Target, a peptide ABC transporter substrate-binding protein from Cyanophyceae: MLQTHIEGTPAPTVSAGHSAHPEKVRHLLFGSEAALQQVIQTLHVLGYAEVNHWTKPLPTGRPGEVMRILTRHLMVE

Starting antibody Fv: VH: QVQLVESGGGLIQPGGSLRLSCAVSGFDFSLRAMTWVRQAPGKGLEWVSVIWFGGYALYADSVVGRFTISRDNSKNTLYLQMNSLRAEDTAVYYCASSDSPFGVDQHFDYWGQGTLVTVSS VL: DIQMTQSPSTLSASVGDRVTITCRASQSIYDELAWYQQKPGKAPKLLIYDASRLQSGVPSRFSGSGSGTEFTLTISSLQPDDFATYYCQQYLINSPWTFGQGTKVDIK

Computed backbone of the complex, before any changes:
């Protein structure tokens, strides 16, 4: 993360180094039901997201292909 | 210029059936989830059903088993088959859709003008 | 299901007033909340999505705030065009999507 510093001395900046704010991130997965289950399980083991925060498999209309959606609110610096 | 135009509303007796249509233009219908929302006279908005572009559908508890949502992507048309109609189904029925594709958001940027269904004995 | 409760159900206001409408969710919906305006005989119109993002073409006197379970729609200076009924709606990805019961803003 790049930090610019031109200083100066602007307004009080004690809190300025931390600009984390929540941002919504949409995750779309396309693949077979089994492959997506494996990805989702892996992300759960890594502590990224709970399995039940994903949608159920949503057929895409292509044979053997489903989509699943996860929306997360991530703190971004 | 997205357009959603509902049709097929009318007066029907309890127990009857109607099929609503929503003709869609101005965006890629085949990549979007499509939704029905209804509003009883003098009342608030009630979500009825959604169908994703691959055909997966969800229904409100008040209509499950009686209503069937469907779509024809080759005709850019959304349908609602309403069976076993009851007085409490009396409402203006709107078709609606989000601006974002794939059904990732279910807030509705686009609405049709609505079609009135009256179920009266 | 997630219940959405708006308050007040009705309010009377004059042109130029600051108007505030609240919406409360029965469980956390993060920022997955929209606000709609509806005039008699017309379809609803989206004003705010993701709790605070202004829809294109909506006047800047409309603003939204909140997250989690409590949300607010504010009209900073009420205009004649703003007398209408306002609805909140939650759209959390895995729930039936529900609306508040509406808040009617009448001329005083």

Numbering runs sequentially along each chain. Antibody residues are marked HC (heavy chain) or LC (light chain), and unmarked residues belong to the target.

The site combined a hydrophobic strand surface (L28, F30, M67, I69), a basic and polar flank (K24, R26, H73), and a loop running from W54 to G61. At the start, HC CDR-H3 covered the hydrophobic surface and HC CDR-H2 lay against the loop, while LC D31, LC E32, LC D50 and HC D105 paired with the positive charges. All structures and effects on binding here were computed, not measured. Each design was made from the best so far, called the template, and compared with it.

## Design 1: HC CDR-H2

HC G54→Y weakened predicted binding. The glycine had only grazed P59, T60 and G61, and with tyrosine the complex could not be modelled reliably. A large ring may not fit so close to this loop, or the antibody's turn may need glycine's flexibility. The starting antibody remained the template.

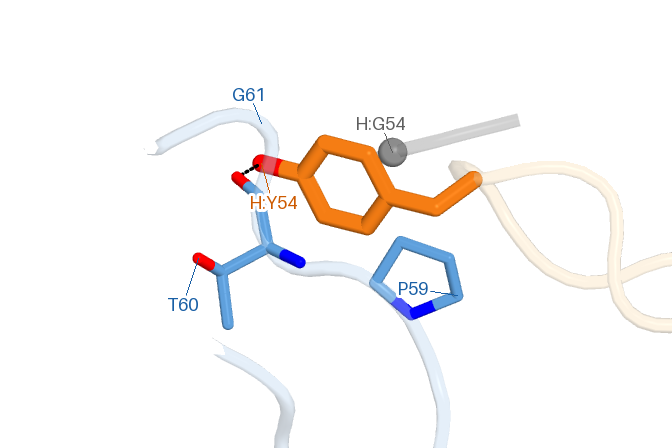
HC G54→Y beside P59, T60 and G61, with the old side chain gray, the new one orange and target residues blue. Each close-up shows one of several predicted models, with close polar atoms joined by dashes; the text counts only contacts that most of the models share.

## Design 2: Similar side chains and a charge

HC V104→I + LC D50→S + LC Y91→F + LC I93→V lowered predicted affinity. HC V104 had rested against R26, L28 and I69, LC I93 against T55 and I69, and LC Y91 had brushed K24. Serine could not replace the salt bridge from LC D50 to K24, a possible cause, but the binding mode became uncertain and no change was tested alone. The template was kept.

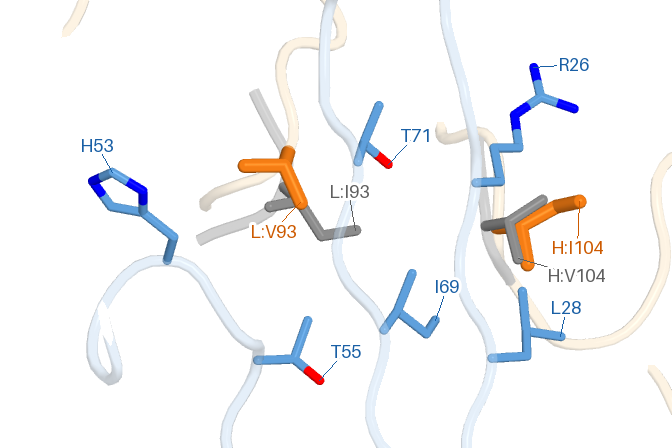
HC V104→I + LC I93→V with R26, L28, H53, T55, I69 and T71.

## Design 3: Across the site

The interface after HC F102→V + LC Y30→R + LC D50→W + LC N94→F was predicted to be less stable. No dependable structure emerged, but the chemistry suggests several costs. Valine offered less surface to L28, F30 and M67, arginine beside H73 added positive charge to a basic flank, and tryptophan could not form a salt bridge with K24. Phenylalanine also lacked the amide of LC N94, a residue that had hydrogen-bonded to the W54 backbone. The changes were dropped.

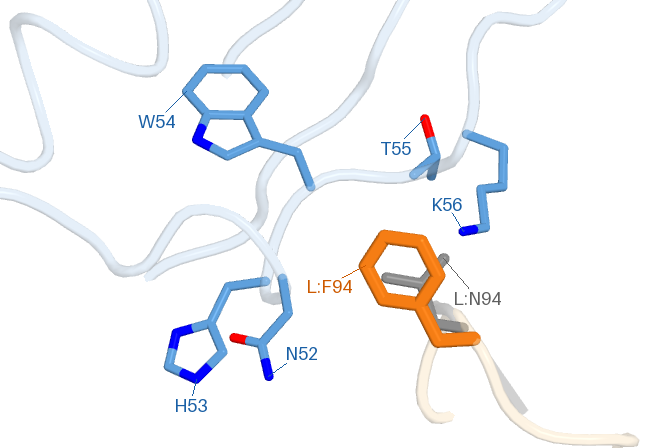
LC N94→F laid onto the template's pose, near N52, H53, W54, T55 and K56.

## Design 4: HC CDR-H3

The HC D105→I variant showed about the same predicted binding. Its salt bridge to R26 gave way to packing against that arginine, whose long side chain offers nonpolar surface as well as charge. Meanwhile, LC E32 gained contact with H73 and LC D31 lost its hydrogen bond there. The salt bridge thus seemed replaceable, but the template retained aspartate.

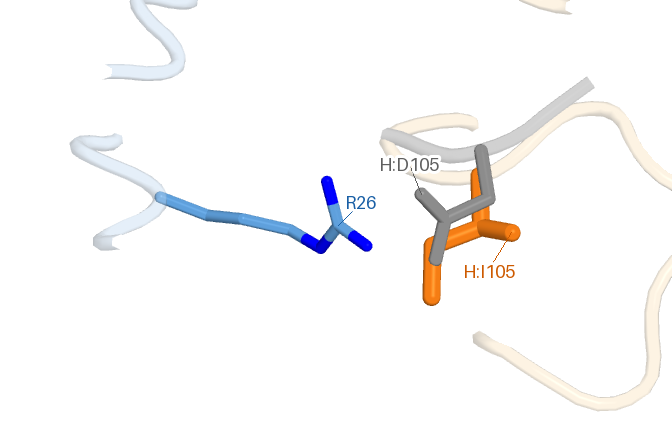
HC D105→I next to R26.

## Design 5: Leucines and a proline

For HC F102→L + HC D105→L + LC D31→P, the binding call was weaker than the template's, and the modelled placement was unreliable. Since isolated loss of the HC D105 charge had been tolerated, suspicion fell more on the other changes. Leucine removed the ring covering L28, F30 and M67, while proline removed the carboxylate that engaged K24 and H73 and may have distorted LC CDR-L1. None was kept.

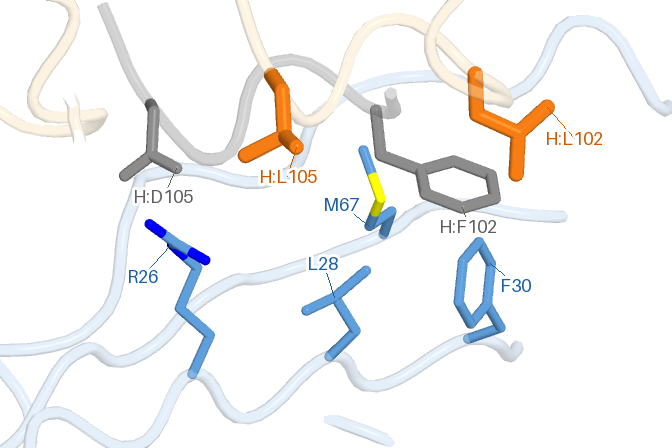
HC F102→L + HC D105→L with R26, L28, F30 and M67.

## Design 6: LC CDR-L2

With LC S52→F, binding was expected to be stronger than the template's. Serine had made no consistent contact, whereas phenylalanine reached H21, whose ring suits an aromatic partner. The antibody also shifted: HC D105 gained a salt bridge to K24 as LC D31 lost its own, and LC E32 gave up R26 while packing against and hydrogen-bonding to H73. This single change earned the credit, perhaps through both the new contact and the rearrangement. It became the template.

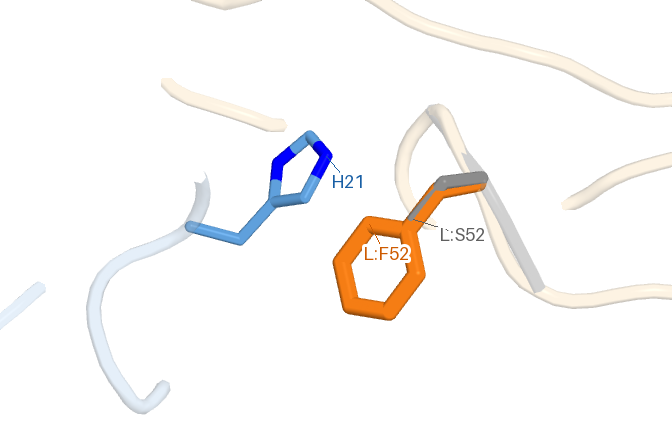
LC S52→F beside H21, with the old antibody laid onto the new pose.

## Design 7: Polar substitutions

HC F102→N + HC G103→R + LC F52→N greatly weakened predicted binding, leaving no trustworthy model of the complex. The asparagines replaced rings that had lain against L28 and M67 on one side and H21 on the other. HC G103 had just skimmed I69, so arginine there probably brought unwelcome bulk and charge. The template stayed.

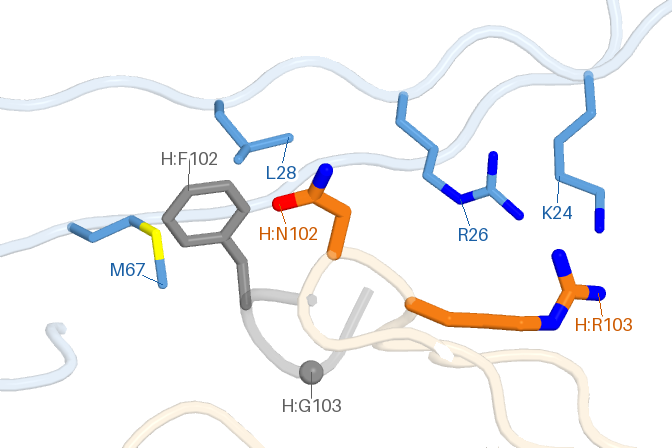
HC F102→N + HC G103→R among K24, R26, L28 and M67.

## Design 8: Smaller side chains

HC F53→I + HC V104→A + LC Y30→E improved predicted affinity. HC I53 preserved the packing against T60 and M67, and LC E30 still met H73, now placing negative charge on the basic flank. HC A104 touched R26 but no longer L28 or I69. Elsewhere, HC G54 gained a backbone hydrogen bond with P59, and LC D31 took over packing against H73 from LC E32. Less bulk may have let the loops settle closer, though individual contributions were unresolved. All three changes entered the template.

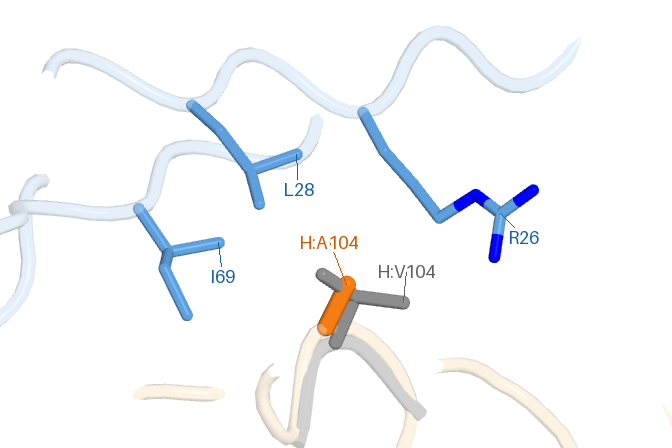
HC V104→A with R26, L28 and I69.

## Design 9: HC CDR-H2 and beyond

The interface after HC I53→V + HC Y56→D + HC G103→A + LC F52→Y was predicted to be far less stable, and its geometry was uncertain. The sharpest chemical change put a charge where HC Y56 had covered hydrophobic L58. The subtler ones could also have mattered, by shortening the contact with T60 and M67, adding a methyl near I69 or adding a hydroxyl near H21. The design was set aside.

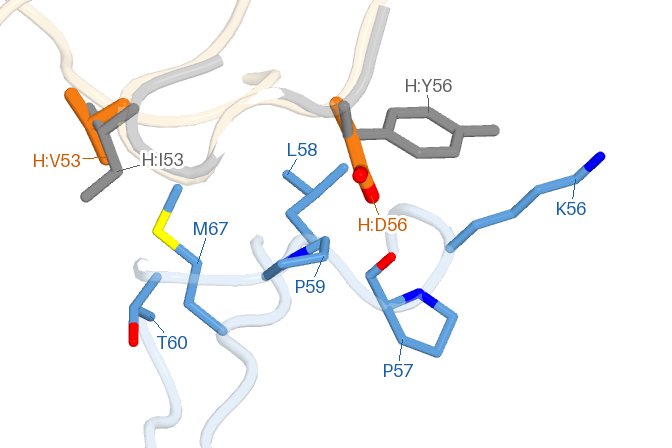
HC Y56→D + HC I53→V laid onto the template's pose, with K56, P57, L58, P59, T60 and M67.

## Design 10: Longer side chains

The HC S100→R + LC D50→Q + LC F52→W + LC N94→Q variant showed much poorer predicted binding, with no clear docking position. HC S100 had hydrogen-bonded to R26, which an arginine would tend to repel. LC Q50 lacked the charge to pair with K24, and LC W52 enlarged the ring at H21. LC N94 had been hydrogen-bonding to the backbone of N52, H53 and W54, an arrangement that a longer amide might miss. The template was unchanged.

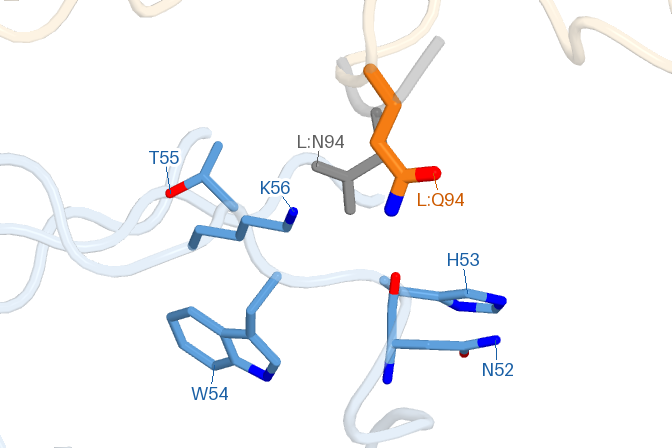
LC N94→Q laid onto the template's pose, beside N52, H53, W54, T55 and K56.

## Design 11: Both sides of the site

For HC G54→N + HC Y56→E + HC F102→M + LC D50→E, the binding call fell far below the template's, and the structure was too uncertain to interpret. The changes added a side chain at the backbone contact with P59 and removed the rings on L58 and on L28, F30 and M67. LC E50 kept its charge near K24 but changed its reach. Any of these could have contributed, and none was adopted.

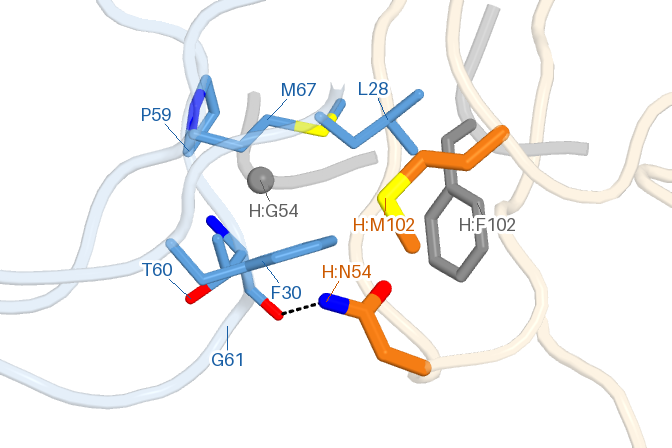
HC F102→M + HC G54→N with L28, F30, P59, T60, G61 and M67.

## Design 12: Rings and an amide

With HC F102→L + LC F52→L + LC N94→D, binding was expected to be much weaker than the template's. The complex was not convincingly placed. Leucine preserved hydrophobicity but not the flat faces that had met the strand surface and H21. Aspartate matched asparagine's size, yet could not donate hydrogen bonds to backbone carbonyls around N52 to W54. The template was retained.

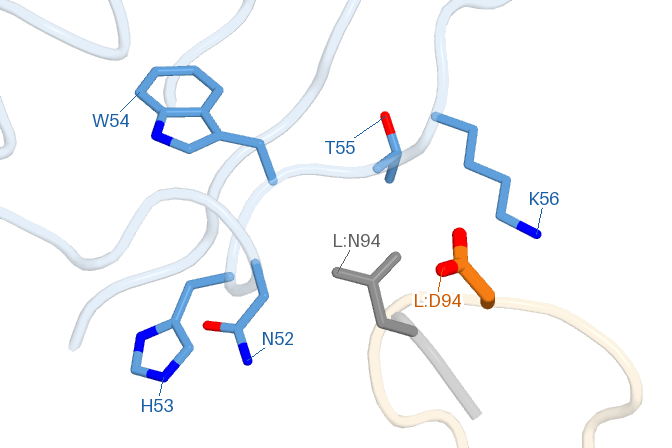
LC N94→D near N52, H53, W54, T55 and K56.

## Design 13: Small residues

HC G54→A + HC S100→Y + LC D50→G sharply weakened predicted binding and gave no reliable structure. Even a methyl might have disturbed the backbone hydrogen bond to P59, consistent with the other HC G54 replacements. Tyrosine may also have crowded R26, and glycine removed a salt bridge to K24. These changes were discarded.

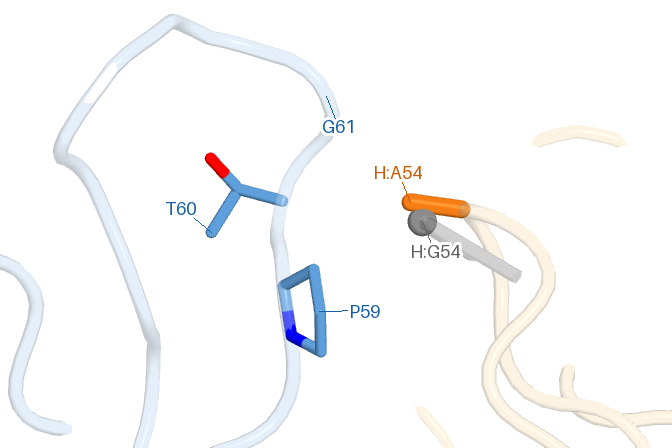
HC G54→A beside P59, T60 and G61.

## Design 14: HC loops and LC CDR-L1

HC R32→Y + HC S100→T + HC F102→Y + LC D31→I raised predicted affinity. HC Y102 kept an aromatic ring on L28, F30 and M67, and HC T100 exchanged a hydrogen bond to R26 for packing. LC I31 maintained contact with H73 and reached P22, a natural partner for a nonpolar side chain. The antibody shifted, with LC E30 now hydrogen-bonding to H73 and LC E32 packing against it. HC position 32 made no lasting contact before or after. Fuller coverage of P22 and H73 may have helped, but credit belonged to the set, which became the template.

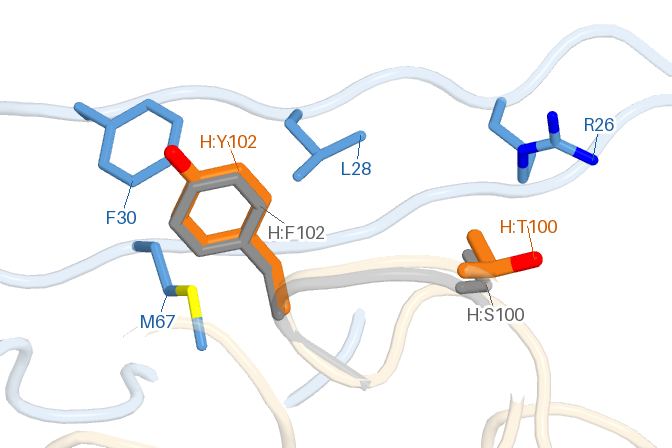
HC F102→Y + HC S100→T with R26, L28, F30 and M67.

## Design 15: Around the contact loops

The interface after HC W52→F + HC L58→E + HC F108→L + LC W97→I was predicted to be more stable. HC F52 stayed against L58 but lost tryptophan's contact with M67, and HC D105 gained packing against K24. The other three positions had no persistent target contact in either model, so the contacts did not readily explain the gain. All four changes were carried forward.

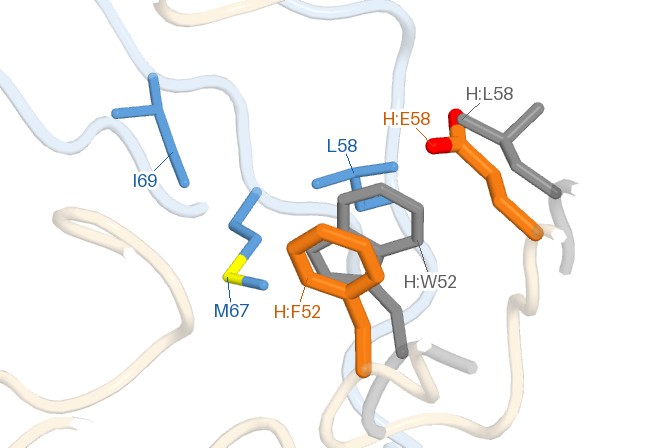
HC W52→F + HC L58→E with the target's L58, M67 and I69.

## What the target favors

Design 15, which also carried the changes from designs 6, 8 and 14, was the best overall. It had a confidently modelled interface and far better predicted binding than the starting antibody.

Final sequence: VH: QVQLVESGGGLIQPGGSLRLSCAVSGFDFSLYAMTWVRQAPGKGLEWVSVIFIGGYAEYADSVVGRFTISRDNSKNTLYLQMNSLRAEDTAVYYCASSDTPYGADQHLDYWGQGTLVTVSS VL: DIQMTQSPSTLSASVGDRVTITCRASQSIEIELAWYQQKPGKAPKLLIYDAFRLQSGVPSRFSGSGSGTEFTLTISSLQPDDFATYYCQQYLINSPITFGQGTKVDIK

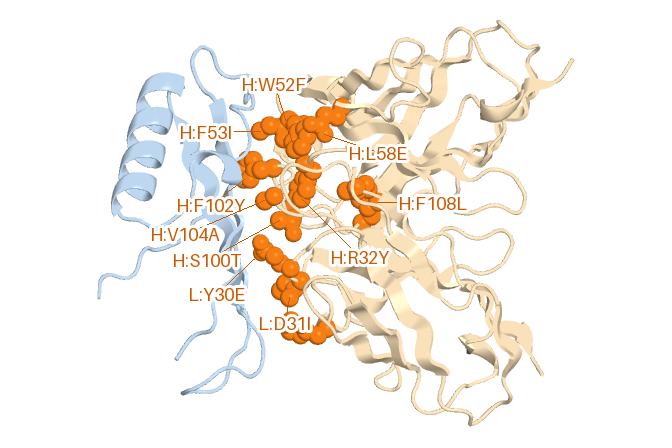
The final complex, with the target pale blue, the antibody pale orange and side chains that differ from the start as orange spheres.

The predictions favored an aromatic ring at HC 102 over L28, F30 and M67, aromatics at HC 52 and HC 56 against L58, and isoleucines at HC 53 on T60 and M67 and at LC 93 on T55 and I69. Close approaches suited small residues: glycine at HC 54 beside P59, serine or threonine at HC 100 beside R26, and alanine at HC 104, finally against I69. LC N94 supplied hydrogen bonds to the backbone of H53 and W54.

On the basic flank, the models favored acids at LC 30, LC 32 and LC 50 around H73 and K24. HC D105 bridged K24 and R26, although its charge had seemed dispensable earlier. Beyond these, LC F52 on H21 gave the only gain traced to a single change, and LC I31 extended the interface to P22.

The predictions argued against a side chain at HC 54, loss of the ring at HC 56 or HC 102, added positive charge near the basic flank, and replacement of LC D50, LC F52 or LC N94. Apart from HC G54→Y, these warnings came from combined changes with uncertain structures, so they remain tentative for any one position.